The target is an N-acetyltransferase from Actinomycetes: MKSDAKVTDAPGARRYEAHVEGRLAGFATYIRTPEMVAFLHTEVDPEFEGRGVGSSLARHALDEARERGQSVLAACPFIAGWIAHHPEYEDLEYRPRSAVSD

The starting design is a 63-residue minibinder: SKAEEARDILEQLEELGKIISSKVEAYVKNGGKGFTKADKTYLIRLLAVFPAFSPALIKVLKQ

A model of the two together, with the target as the first chain:
């Protein structure tokens, strides 16, 4: 039996959910506009550690942001670290033009 | 309605503000003890969400 996480969007709760064998194994909360998504918090149930739950959440959420044409602001530490190790997603990151000089 | 869109964005920002306030209150209550570099980095990232989301609200108000 594989311990693959199945990731779905739960927009009513503003989070992506990962289920393993029908049980909620983790989630990533967000806030969203048509132009961007900000990932605020990620949790993985300790029972499911080491099963790729966090990676599945990050991959699915970032792939969907790209499909929607959204910029990403990864406030949560897990997704921020994940992007740092997966440079193919760096182009999605929100970059303010300038908050100081313009 | 456009007013409802603006309210939705404001509700999301209010929720974010509650998360930030909770962390700041915990820091102040504990006299700064246990507030790591990682905690600071996370708080800074959360704060950066506000200016990133402001244009969306401005856009709705201009419609």
């Amino acid at each position: 039996m594989k311990s693959d996480a199945k990731v779905t969007d739960a927009p009513g709760a503003r989070r992506y959910e990962a289920h393993v064998e029908g049980r909620l194994a983790g989630f990533a909360t967000y806030i969203r506009t048509p132009e961007m998504v900000a990932f605020l918090h990620t949790e993985v149930d300790p029972e499911f550690e080491g099963r790729g739950v966090g990676s599945s959440l990050a991959r699915h959420a970032l792939d969907e942001a790209r499909e929607r044409g959204q910029s990403v602001l990864a406030a949560c530490p897990f997704i921020a670290g994940w992007i740092a190790h997966h440079p193919e997603y760096e182009d999605l990151e929100y970059r303010p033009r300038s908050a100081v000089s313009d | 309605s456009k007013a409802e869109e603006a309210r939705d964005i404001l509700e999301q920002l209010e929720e974010l503000g509650k998360i930030i306030s909770s962390k700041v209150e915990a820091y102040v209550k504990n006299g700064g003890k246990g507030f790591t570099k990682a905690d600071k980095t996370y708080l800074i990232r959360l704060l950066a969400v506000f200016p990133a989301f402001s244009p969306a609200l401005i856009k709705v108000l201009k419609q």

The site runs across target strands bearing R14, I31, R32, T33, M36, A38, L40 and L73, and extends to the target's A75, P77 and Y94. Binder helix 1 presents Q12, E15 and L16 to it, while helix 2 presents Y42, R45, L46, V49, A52 and F53, among others. From here on, residues belong to the binder unless marked as the target's. All structures and outcomes here are computed predictions rather than measurements.

## Design 1: V49Y and A52I

Problem. True or false: V49Y with A52I would boost affinity for the target.

Solution. False; predicted affinity drops sharply. In helix 2, V49 rests against target I31, A38 and L73, and A52 against target M36 and Y94. The variant cannot be placed on the target with confidence. Larger side chains may crowd a close fit, but neither substitution can be blamed alone.

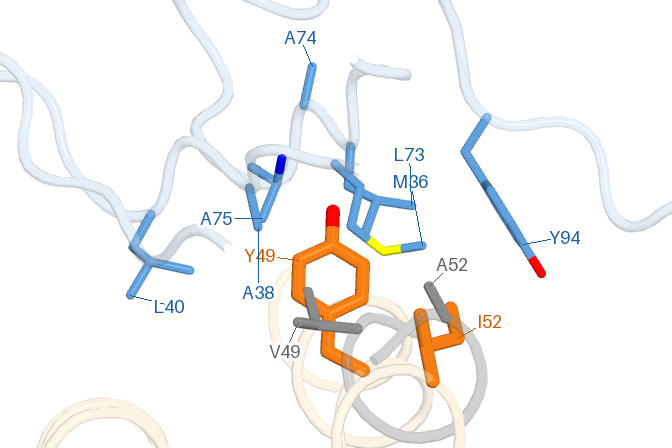
V49Y and A52I, old side chains gray and new ones orange, with target residues including M36, A38, L73 and Y94 in blue. These views use one predicted model apiece and draw its polar contacts as dashes; the text counts only contacts that most of the models share.

## Design 2: D8P and Q12V

Problem. True or false: the D8P, Q12V variant would outperform the starting design.

Solution. False; it is predicted to underperform badly. In helix 1, Q12 lies against target R14 and I31 and hydrogen-bonds to the backbone of target R32. Valine, with no polar side chain, keeps only target I31. Position 8 loses a faint contact with target R14, and A56 leaves target T33. Both the missing hydrogen bond and a proline within the helix could contribute.

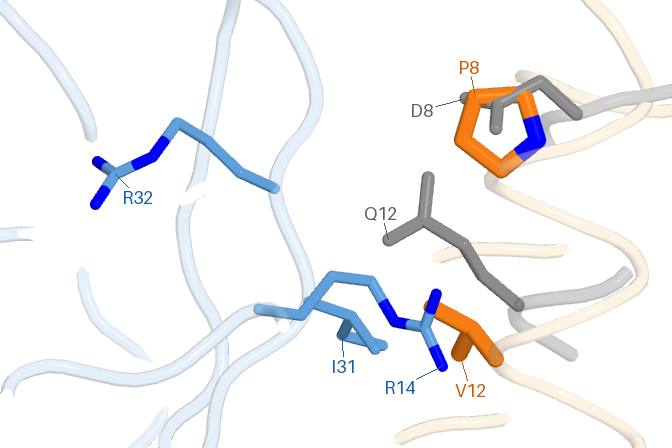
Q12V and D8P with target R14, I31 and R32.

## Design 3: K2P and P55D

Problem. Is binding preserved with K2P and P55D?

Solution. Preserved and improved, by prediction. Neither position holds a steady target contact before or after, although L16 gains target I31 and A56 loses target T33. Proline is generally easier to accommodate at the start of a helix than within one, which may explain the pair's benefit. This becomes the working design.

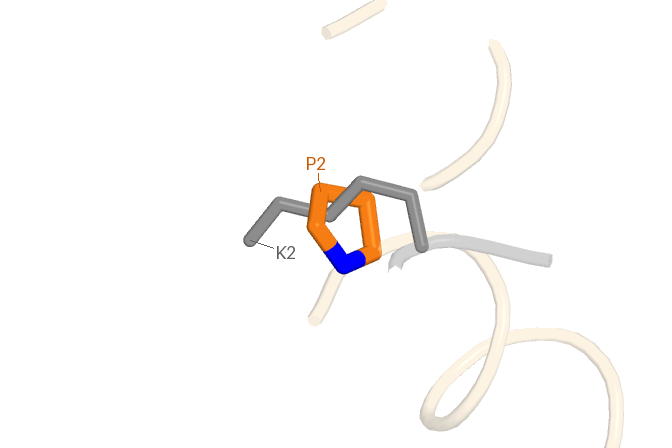
K2P, with no target residue near enough to draw.

## Design 4: I9V

Problem. Is the I9V variant a stronger binder?

Solution. No, it is modelled as weaker. I9 in helix 1 touches target T33, whereas valine, one carbon smaller, makes no lasting contact. The extra reach seems to matter, and I9 stays.

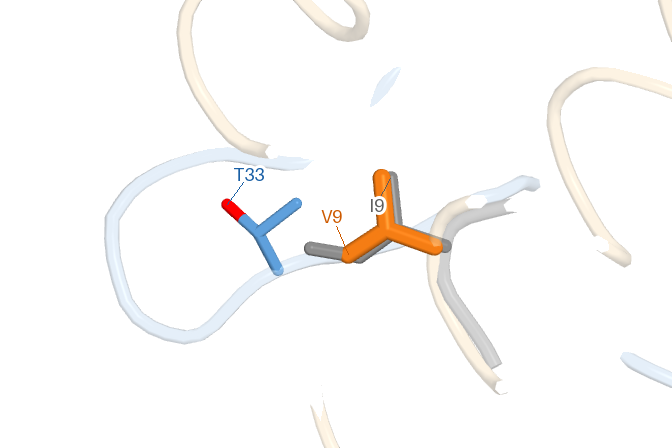
I9V with target T33.

## Design 5: R45K and L46V

Problem. What do R45K and L46V do to binding?

Solution. They leave predicted binding about unchanged. Both original helix 2 residues lean on target A75. K45 keeps that contact, adds target L73 and hydrogen-bonds to the backbone of target A74, while the shorter V46 only grazes target A75. Elsewhere, V49 and A56 gain packing, but L16 loses target L40 and Y42 loses target C76 and P77. Gains and losses may cancel, and the pair is not kept.

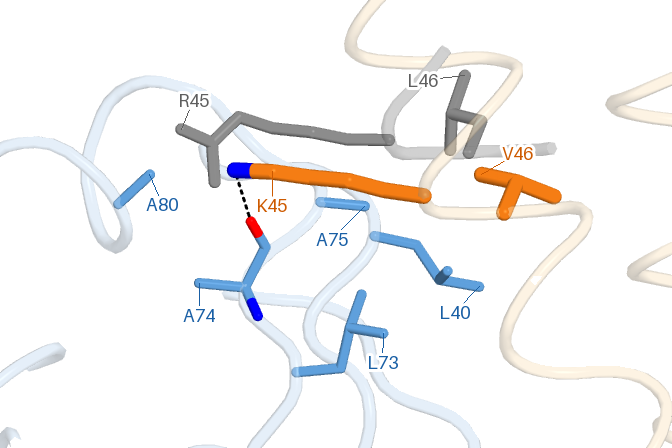
R45K and L46V with target L73, A74 and A75.

## Design 6: V28E and K62S

Problem. Is binding worse or better with V28E and K62S?

Solution. Neither; computed binding is much the same. Position 28 in helix 1 and position 62 in helix 2 form no stable target contacts in either version, which probably explains their tolerance of altered charge. The working design stands.

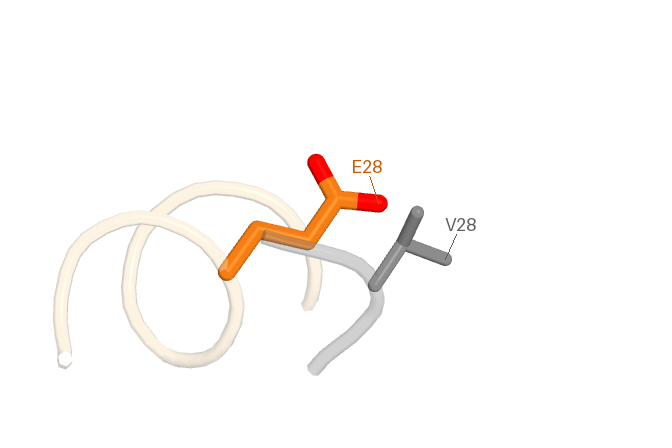
V28E, with the old binder overlaid on the new pose and no target residue close enough to show.

## Design 7: L10Y and E15D

Problem. True or false: L10Y with E15D would boost affinity.

Solution. True, predicted affinity goes up. In helix 1, D15 keeps the salt bridge that E15 makes with target R14, while neither L10 nor Y10 engages the target. Y42 loses target C76. A shorter acid might hold the bridge with less flexibility, but the contacts do not establish which substitution helps. Both enter the working design.

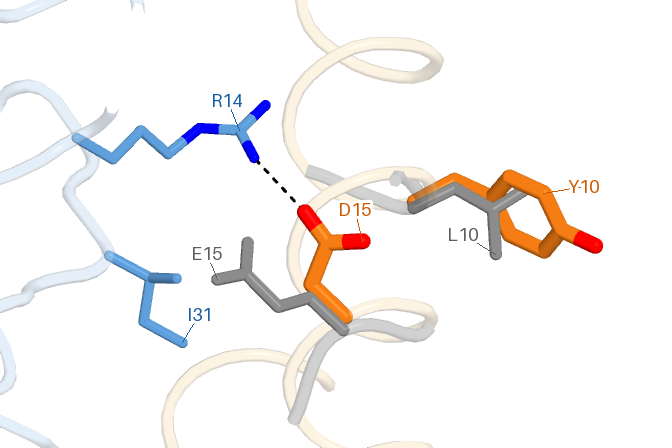
E15D and L10Y with target R14 and I31.

## Design 8: D8S and Y42R

Problem. True or false: the D8S, Y42R variant would outperform the working design.

Solution. False, it is expected to underperform. In the working design D8 forms a salt bridge with target R14, which neutral serine cannot make. In helix 2, R42 retains tyrosine's hydrogen bond to the backbone of target L40 and its contact with target P77, but loses target A75. Either loss could matter, and neither substitution is kept.

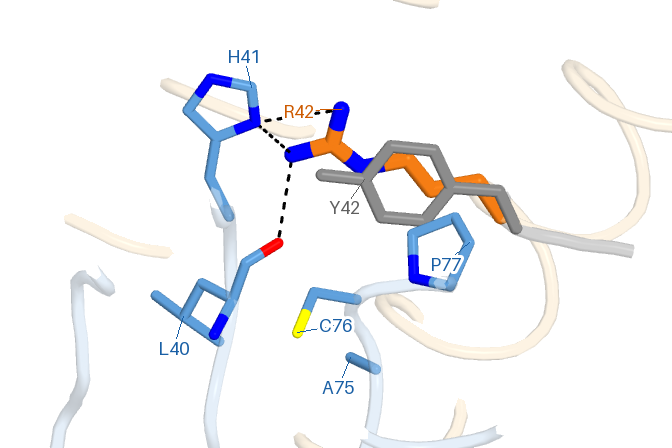
Y42R with target L40, A75 and P77.

## Design 9: A56I

Problem. Is binding preserved in the A56I variant?

Solution. Yes, predicted binding is essentially preserved. A56 in helix 2 only brushes target T33 and M36; isoleucine settles against both and against target E35. Y42 and V49 also gain contacts, while A52 loses target L73. There appears to be room for bulk here but little reward for it, and A56 remains.

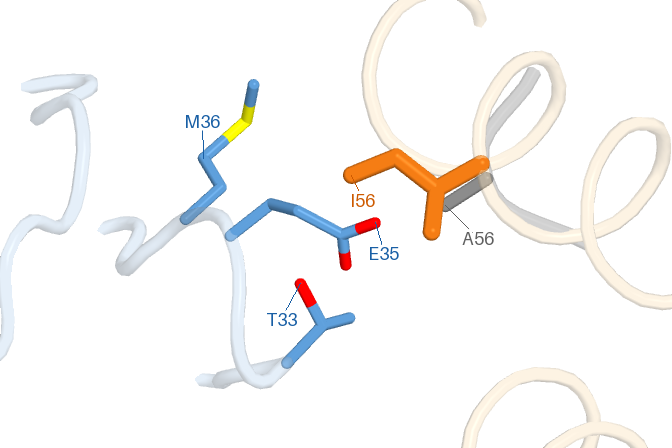
A56I with target T33, E35 and M36.

## Design 10: Q12W and D15Q

Problem. Is the Q12W, D15Q variant a stronger binder?

Solution. No, it is predicted to be far weaker. W12 still meets target R14 and I31 but lacks the backbone hydrogen bond to target R32, and neutral Q15 gives up the salt bridge to target R14. L16 comes away from target I31 and L40, and A52 from target L73. New contacts, including a salt bridge from E11 to target R14, apparently fail to compensate. The pair is dropped.

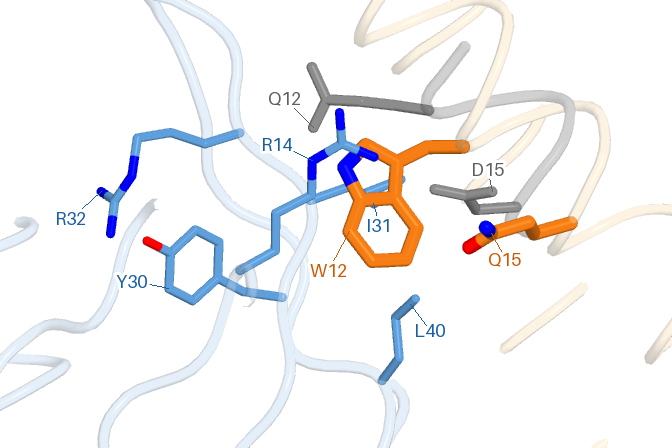
Q12W and D15Q with target R14, I31, R32 and L40.

## Design 11: D8S and D55K

Problem. What do D8S and D55K do to binding?

Solution. They leave modelled binding roughly level and are not kept. S8 again loses the salt bridge to target R14, while position 55 in helix 2 only skims target Y94 and R97 with either charge. Unless K55 compensates, the D8 bridge is dispensable, which points to Y42R as the likelier cost in design 8.

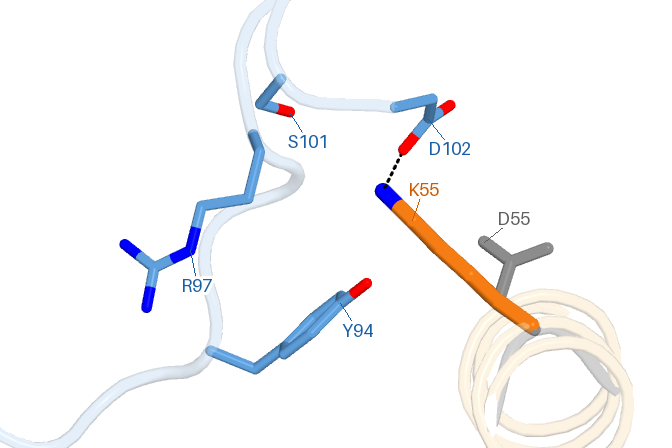
D55K with target Y94 and R97.

## Design 12: Q12Y and D15Q

Problem. Is binding worse or better with Q12Y and D15Q?

Solution. Worse, by prediction, so the working design stands. Y12 keeps target R14 and I31 but loses the backbone hydrogen bond to target R32. Q15 trades the salt bridge with target R14 for a hydrogen bond, D8 loses its own bridge, and L16 again leaves target I31 and L40. Only position 12 differs from design 10, so alongside Q15, tyrosine seems less disruptive than the bulkier tryptophan.

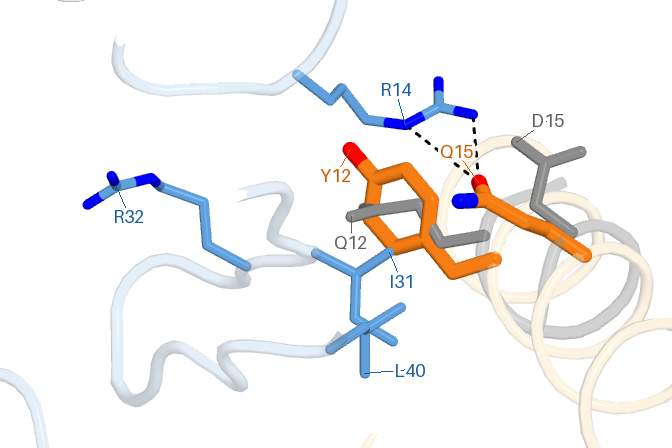
Q12Y and D15Q with target R14, I31, R32 and L40.

## Design 13: Y42E

Problem. True or false: Y42E would boost affinity.

Solution. False; computed affinity goes down. Glutamate keeps target P77 but loses both target A75 and the backbone hydrogen bond to target L40. Arginine here also loses target A75, suggesting that the aromatic ring covers this nonpolar patch better than a flexible chain of either charge. Y42 stays.

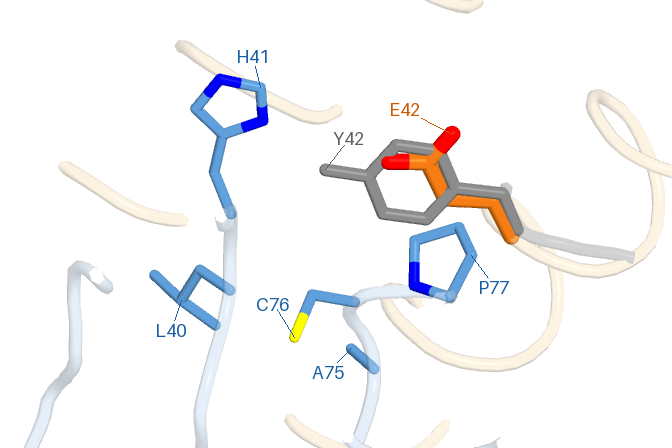
Y42E with target L40, A75 and P77.

## Design 14: P51A

Problem. True or false: the P51A variant would outperform the working design.

Solution. True, it is predicted to outperform it. Neither residue makes a persistent target contact, though nearby V49 gains target I31 and A52 loses target L73. Alanine restores a backbone hydrogen-bond donor that proline lacks, so it may steady the stretch of helix 2 carrying V49, A52 and F53. P51A joins the working design.

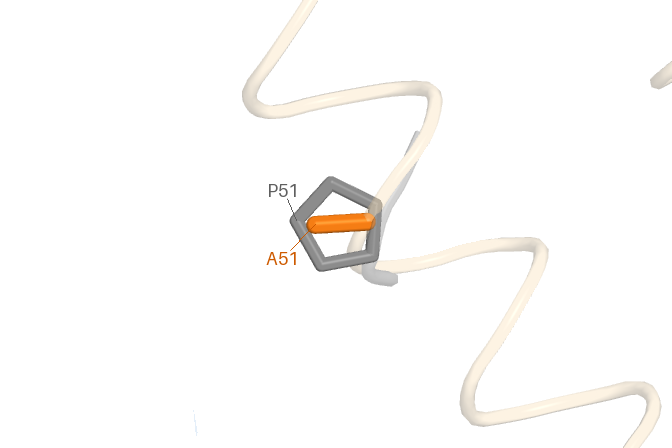
P51A, with no target residue within drawing range.

## Design 15: E25K and A38G

Problem. Is binding preserved with E25K and A38G in the binder?

Solution. Yes, it is essentially preserved in the prediction. Position 25 in helix 1 and position 38 in helix 2 have no steady hold on the target before or after. That may be why a charge reversal and a flexible glycine pass with little effect. Neither is carried forward.

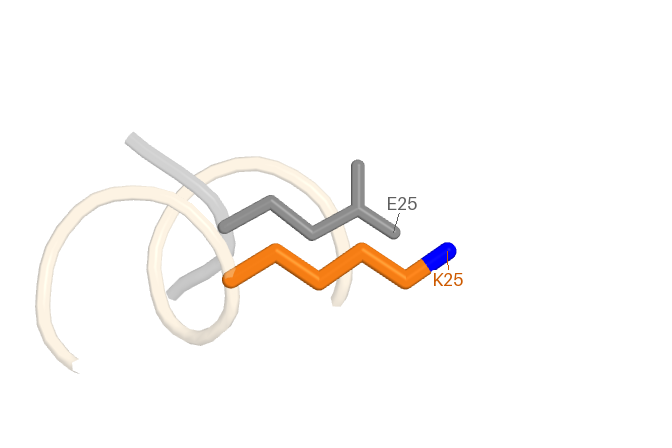
E25K, with no target residue near enough to appear.

## Design 16: D39E

Problem. Is the D39E variant a stronger binder?

Solution. No, it is expected to bind about as well. This helix 2 substitution lengthens the side chain and keeps its charge, and neither acid finds a lasting partner on the target. D39 remains.

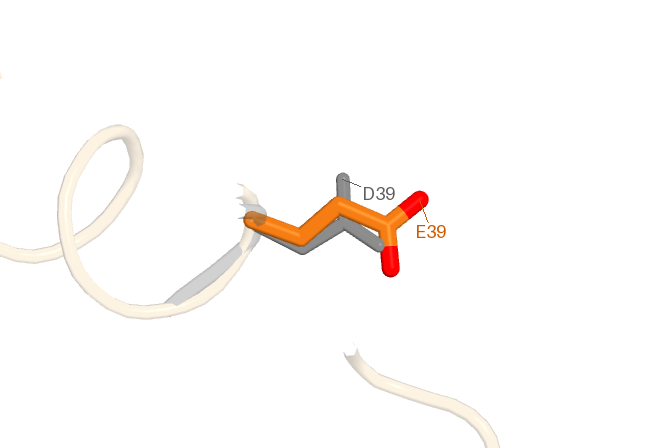
D39E, with no target residue close enough to draw.

## What the predictions favor

The best design overall is design 14, which carries K2P, L10Y, E15D, P51A and P55D. Its interface is modelled with confidence, and it is predicted to bind far better than the starting design.

Its sequence is: SPAEEARDIYEQLEDLGKIISSKVEAYVKNGGKGFTKADKTYLIRLLAVFAAFSDALIKVLKQ

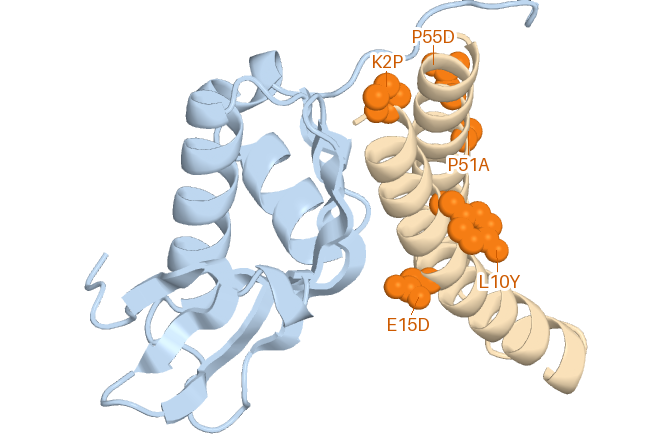
The final complex, target pale blue and binder pale orange, with side chains that differ from the start as orange spheres.

On helix 1, the predictions favor isoleucine at 9 to reach target T33, glutamine at 12 to hydrogen-bond with the backbone of target R32, and an acid at 15 facing target R14, while L16 covers target I31 and L40. The evidence for positions 12 and 15 comes only from paired substitutions.

On helix 2, they favor tyrosine at 42, combining a hydrogen bond to the backbone of target L40 with packing against target A75 and P77, and compact nonpolar residues at 49 and 52. F53 spans the target surface from I31 to A38, though no substitution tests it.

The predictions disfavor shortening I9, putting a charge at 42, enlarging 49 and 52 together, and combining an aromatic residue at 12 with a neutral one at 15. They also suggest avoiding proline within the binding helices, even at positions that do not touch the target.